The target was a cyclophilin-like fold protein from Furfurilactobacillus.

Target sequence: MLIMLSDTLTGSANQQSSNSNIVVQIGRQRFKATLNDSVAARNLQRKLPMSVKFCNSPGFEEKIADLKQPLRISGMTAGGNPDVGSIAYWSPDQRLVFYWGNVGYYQGIHIIGHFDGNKFRKTVQHLGPKQTVTIRATK

Starting minibinder sequence: SEELRKALLSFIRRGEAFAERQGYDPNSLSKDDARISRFYHVVRRYRAGLMTDEELAYYAEKFEPFIQ

Predicted structure:
Amino acid sequence: MLIMLSDTLTGSANQQSSNSNIVVQIGRQRFKATLNDSVAARNLQRKLPMSVKFCNSPGFEEKIADLKQPLRISGMTAGGNPDVGSIAYWSPDQRLVFYWGNVGYYQGIHIIGHFDGNKFRKTVQHLGPKQTVTIRATK
Amino acid sequence: SEELRKALLSFIRRGEAFAERQGYDPNSLSKDDARISRFYHVVRRYRAGLMTDEELAYYAEKFEPFIQ
């Protein structure tokens, strides 16, 4: 009983996080990714499918795309610490962010998902300016 | 170039003065606080040699309307 409570709280899904599977299509390549259960991720999920144009972020291991509408961030932490493959929302400018390297903690970055596996990395790193990426839900 | 470098140093000084005047809360969801945090991060990377003059110039152009 005590052991179960401790394990439940440590691995707690609060009955469980509802994660969503998505596909990120870049040219002819398709990459699986998983959105987390954050308010921003759920808000993005409801707007799929979408096509967005990615731009460079000079000097940073990230690629950015402007969203047409802001995502909700209420109740989220002030920032996040993305890693290689993180998918995030940059709230000041309403941007979707794909990370292909580690850039450290950023206030205003809200992690909303992650690419599955590592096949995405070179393709994301070489996204050209104004290259269109299509994002859709699976199922 | 020397002209570019002088302009970039001016940008850094003006941005730091603006950030000090504004103050900021590193724990807020404020867009302005997040922009100030990003400014400091850009400057730190540049001073550490992780960003070229041209890359800093890109961010200086983006920040200029905000720090006016």

Every structure and binding effect described here was predicted by computation, and none was measured.

Introducing R45F+L50Q into the binder greatly decreased its predicted affinity relative to the starting design, which remained the reference, or best design so far. Binder R45, in helix 2, had hydrogen-bonded to the backbone of target G59, packed against F60 and formed a salt bridge with E61. The binder's loop residue L50 had only grazed G59. The candidate had no reliable docked structure. Phenylalanine cannot make arginine's polar contacts, which made R45F the likelier cause, although the mutations were not separated.

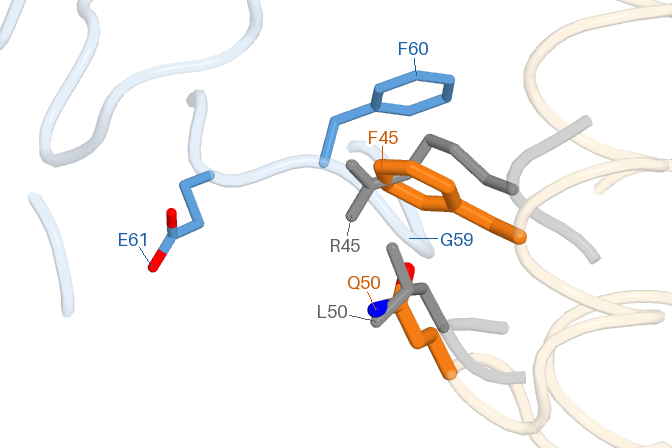
R45F+L50Q near target G59, F60 and E61, with old side chains in gray, new ones in orange and target residues in blue. Only one of the repeated predictions is pictured each time, with dashes for its possible hydrogen bonds; the text goes by what most predictions agree on, which may be fewer bonds.

The candidate carrying R38G was predicted to bind far less well than the reference. From helix 2, binder R38 had hydrogen-bonded to target S57, lain against F60, W90 and Y106, and paired with E62. Arginine suits such a site because it can rest on aromatic rings while offering its charge to a carboxylate. Glycine does neither and also tends to destabilize helices, which may explain why no dependable binding mode emerged.

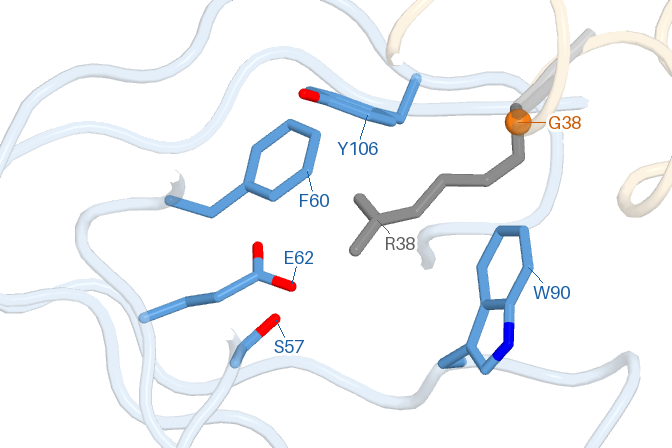
R38G laid onto the reference's pose, with target S57, F60, E62, W90 and Y106.

According to the prediction, S37N+R38Y made the binder worse at holding the target. In helix 2, N37 kept serine's contact with target Q107 and added a hydrogen bond to its backbone. Y38 still met the target's F60, W90 and Y106, but lost the S57 hydrogen bond and the E62 salt bridge. Binder A34 also drew away from target W90 and Q107, and binder R35 stopped packing against P92. The new hydrogen bond apparently could not offset these losses.

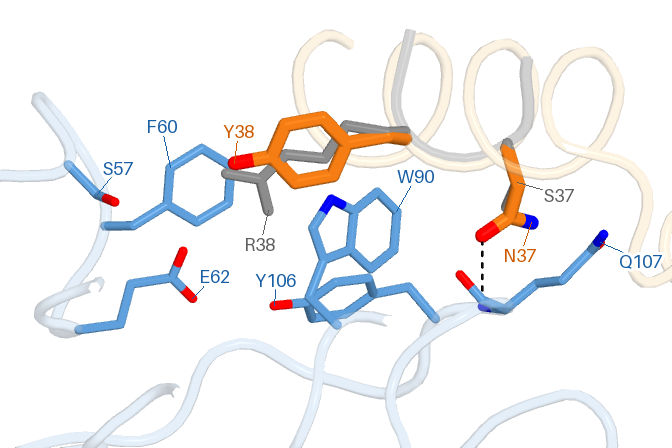
S37N+R38Y with target S57, F60, E62, W90, Y106 and Q107.

The next mutation was H41W, and the result was a far looser predicted binder than the reference. Binder H41, in helix 2, had rested against target F60 and Y106. With tryptophan there, the binder could not be placed with confidence, perhaps because the larger ring system did not fit beside these aromatic residues.

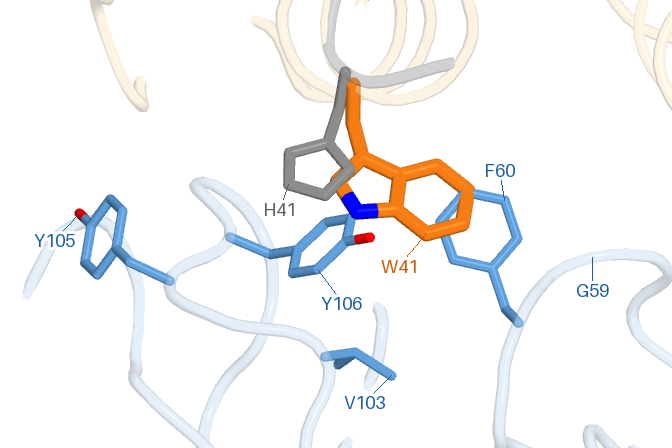
H41W laid onto the reference's pose, with target G59, F60, V103, Y105 and Y106.

When the binder took on Y24F, its predicted engagement with the target was enhanced. This loop residue only brushed target Q107, whether as tyrosine or as phenylalanine, so the contacts did not explain the benefit of removing the hydroxyl. The candidate became the reference, and F24 was carried forward.

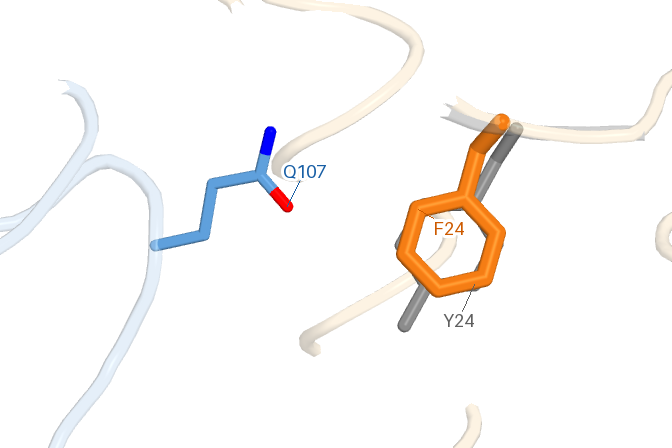
Y24F beside target Q107.

Introducing R35K+E55R sharply lowered the predicted affinity. Binder R35, in helix 2, had packed against target P92, hydrogen-bonded to its backbone and formed a salt bridge with D93. Binder E55, in helix 3, had leaned on target P58. No credible complex was obtained. Lysine preserves the charge at 35 with less reach and hydrogen-bonding capacity, whereas arginine reverses the charge at 55, and either change could have been responsible.

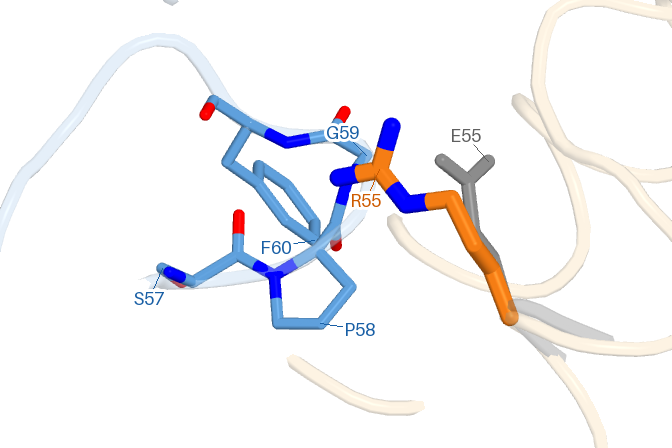
E55R laid onto the reference's pose, with target S57, P58, G59 and F60.

The candidate carrying Y58F underperformed the reference in predicted binding. Both tyrosine and phenylalanine at this helix 3 position packed against target P58, as aromatic rings commonly do with proline. The contacts therefore gave no reason for the preference for tyrosine.

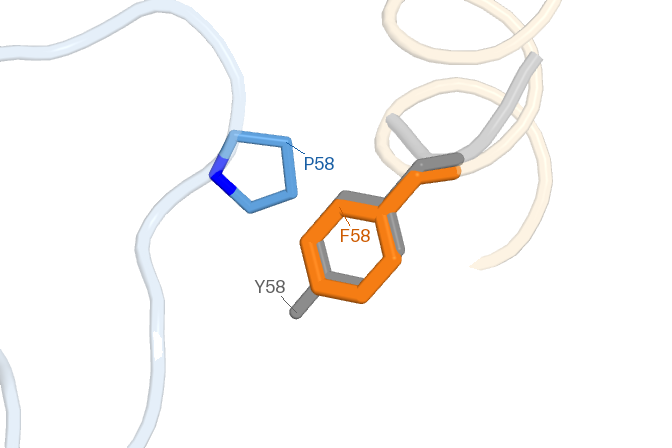
Y58F beside target P58.

By the prediction, R38V weakened the binder's hold on the target. In the current reference, R38 lay against target F60 and W90 and paired with E62. Valine touched W90 and Y106, but reached neither F60 nor E62. Binder H41 gained a hydrogen bond to the backbone of target Y105, while binder A34 lost contact with P92 and binder Y59 lost its hydrogen bond to S57. Taken with the glycine and tyrosine candidates, this suggested that position 38 needed both length and positive charge.

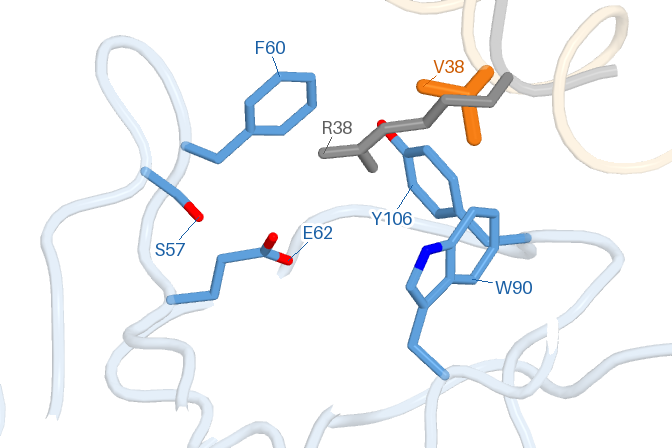
R38V with target S57, F60, E62, W90 and Y106.

R35Q was evaluated next, and it gave a looser predicted binder than the reference. Glutamine still packed against target P92, but gave up the hydrogen bond to that residue's backbone and the salt bridge with D93. The shorter, neutral side chain gained no contact in return, which probably accounted for the decline.

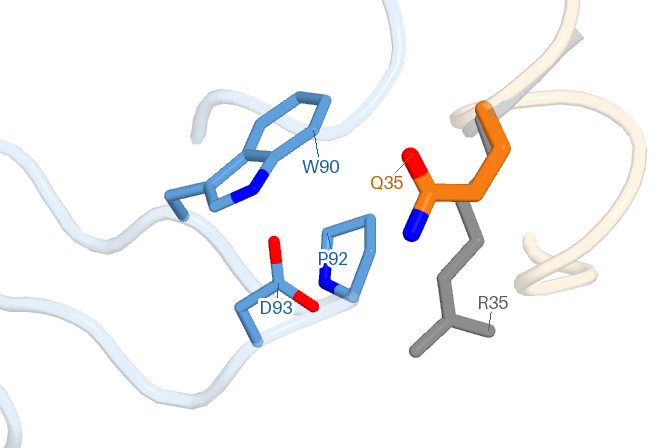
R35Q with target W90, P92 and D93.

With A34R+Y58F, the binder's modelled engagement was severely impaired. Binder A34, in helix 2, had sat against target P92, and binder Y58 against P58. The candidate found no convincing position on the target. Because Y58F alone had done less harm, the additional loss pointed to A34R, plausibly because a long arginine could not be accommodated where a methyl group had fitted.

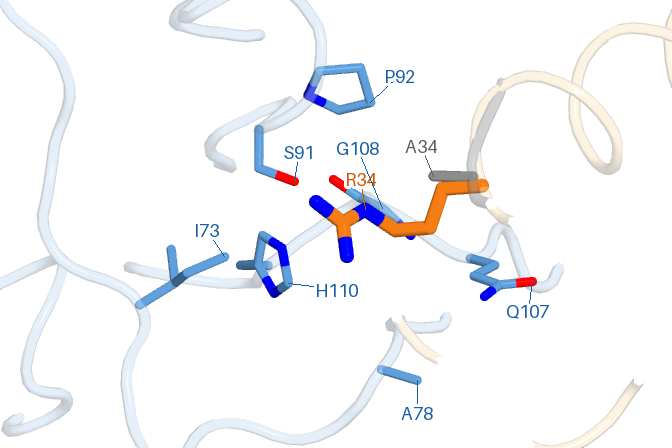
A34R laid onto the reference's pose, with target I73, A78, S91, P92, Q107, G108 and H110.

Introducing R35Q+Y59Q increased the predicted affinity. As before, Q35 retained only the packing against target P92. In helix 3, Q59 preserved tyrosine's hydrogen bonds to target S57 and the P58 backbone, along with its contact with F60, but no longer packed against P58. Elsewhere, the binder's loop residue L29 reached target I73, and binder K62 approached target R95, a potentially repulsive pairing.

Since R35Q alone had been unfavorable on the same reference, the gain appeared to come from Y59Q, at least in this combination. A slimmer, more flexible side chain may have let the binder settle differently while keeping the same hydrogen bonds. Both mutations were carried into the new reference.

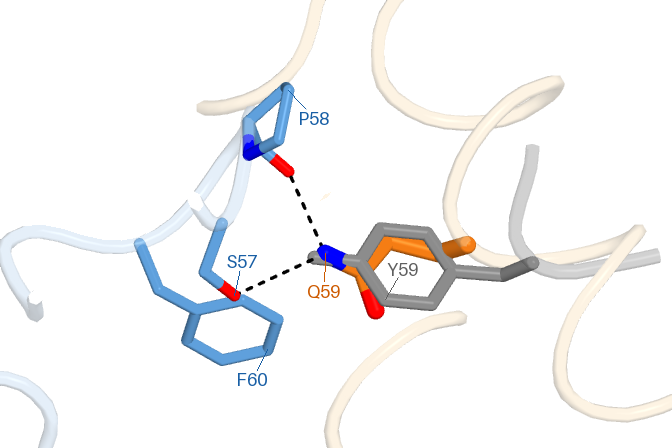
Y59Q with target S57, P58 and F60.

The candidate carrying L29V was predicted to bind less well than this reference. Valine kept the loop's contact with target I73 and added A78. Binder K31 also gained a salt bridge with target D93, and binder K62 moved away from R95. However, binder A34 lost contact with target Q107, and binder Q35 with P92. The shorter, β-branched residue may have shifted the neighboring helix 2, at a cost greater than these gains.

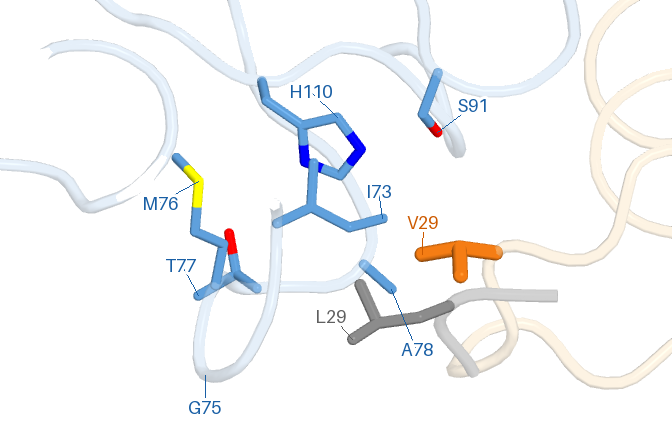
L29V with target I73, G75, M76, T77, A78, S91 and H110.

According to the prediction, R45H+E55Q made the binder much worse at holding the target, and no trustworthy complex was found. Binder R45 had engaged target G59, F60 and E61, while binder E55 now lay against both P58 and G59. Histidine is shorter than arginine and mostly uncharged, so it was unlikely to sustain the E61 salt bridge, although a contribution from E55Q could not be excluded.

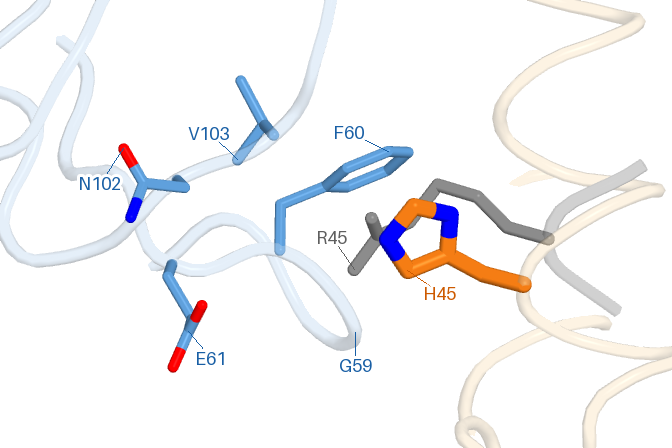
R45H with target G59, F60, E61, N102 and V103.

The candidate evaluated next, F63L, was a looser binder than the reference in the model. Neither residue at this helix 3 position made lasting contact with the target. Nevertheless, binder L29 left target I73 and binder K62 left R95, while binder F24 gained packing against Q107 and binder H41 a hydrogen bond to the Y105 backbone. The effect was presumably indirect, perhaps through the packing of the binder's own helices.

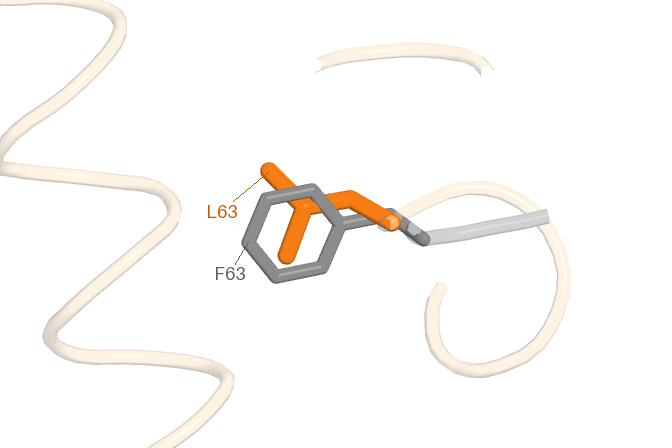
F63L, with no target residue close enough to be drawn.

When the binder took on L29V+D32E, its predicted engagement was impaired. V29 again touched target I73 and A78, and position 32, in helix 2, had no stable target contact with either acidic residue. Binder K31 paired with target D93, binder F24 packed against Q107, and binder S37 hydrogen-bonded to the Q107 backbone. Binder Q35, however, again lost target P92. D32E thus failed to rescue L29V, and added contacts once more brought no improvement.

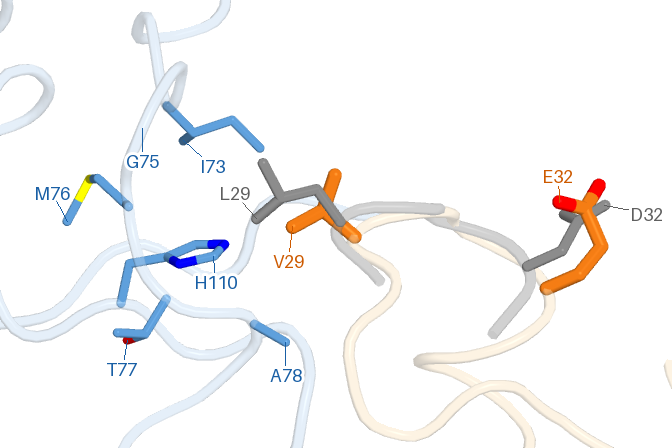
L29V+D32E with target I73, G75, M76, T77, A78 and H110.

Introducing Y40L raised the binder's predicted affinity. Neither tyrosine nor leucine at this helix 2 position touched the target consistently. Even so, binder S37 gained a hydrogen bond to the backbone of target Q107 and binder Y58 gained packing against S57, while binder A34 lost contact with Q107. Leucine favors helical structure and may have adjusted how the helix presented its binding face. This candidate became the reference.

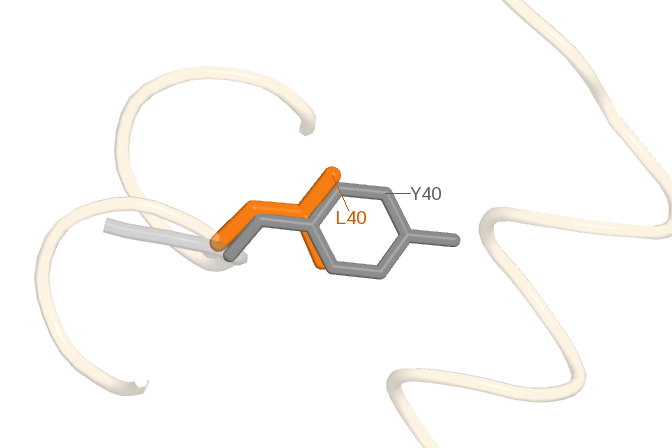
Y40L, with no target residue near enough to be shown.

The candidate carrying R45A+E55Q fell far short of the reference in predicted binding and yielded no reliable bound structure. Alanine could not reproduce the contacts of binder R45 with target G59, F60 and E61, and glutamine removed the charge from binder E55, beside target P58 and G59. Every replacement of R45 had brought a large decline, which suggested an important role, although each had been accompanied by another mutation.

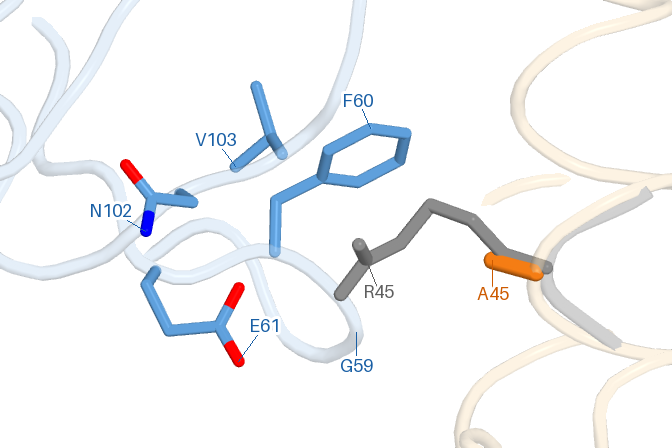
R45A laid onto the reference's pose, with target G59, F60, E61, N102 and V103.

The best design overall carried Y24F+R35Q+Y40L+Y59Q. It had a confidently modelled interface and was predicted to bind far better than the starting design.

Final sequence: SEELRKALLSFIRRGEAFAERQGFDPNSLSKDDAQISRFLHVVRRYRAGLMTDEELAYQAEKFEPFIQ

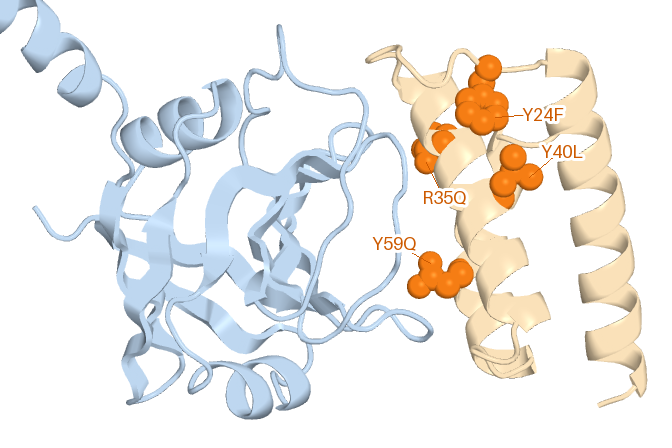
The final complex, with the target in pale blue, the binder in pale orange and side chains that differ from the start as orange spheres.

The predictions favored a binder that surrounded target F60 with R38, H41, V42, R45, M51 and Q59. Arginine was preferred at 38, where it joined aromatic packing to a salt bridge with target E62, and apparently at 45, where it reached target E61 and the G59 backbone. Compact residues suited the close approaches: alanine at 34 against target W90 and P92, and histidine at 41 against F60 and Y106. At the edges, binder D25, S28 and S37 hydrogen-bonded to target Q107, and leucine at 29 was favored beside target I73.

Along the target's loop from S57 to G59, the predictions favored tyrosine at binder position 58 and a hydrogen-bonding glutamine at 59, the latter tested only alongside Q35. Glutamate was retained at 55, though it was never changed alone. With little or no target contact, phenylalanine at 24 and 63 and leucine at 40 were also preferred. The changes to avoid, according to the predictions, were replacing R38 or R45, adding bulk at 34 or 41, shortening L29 or F63, and giving up R35 without a compensating mutation.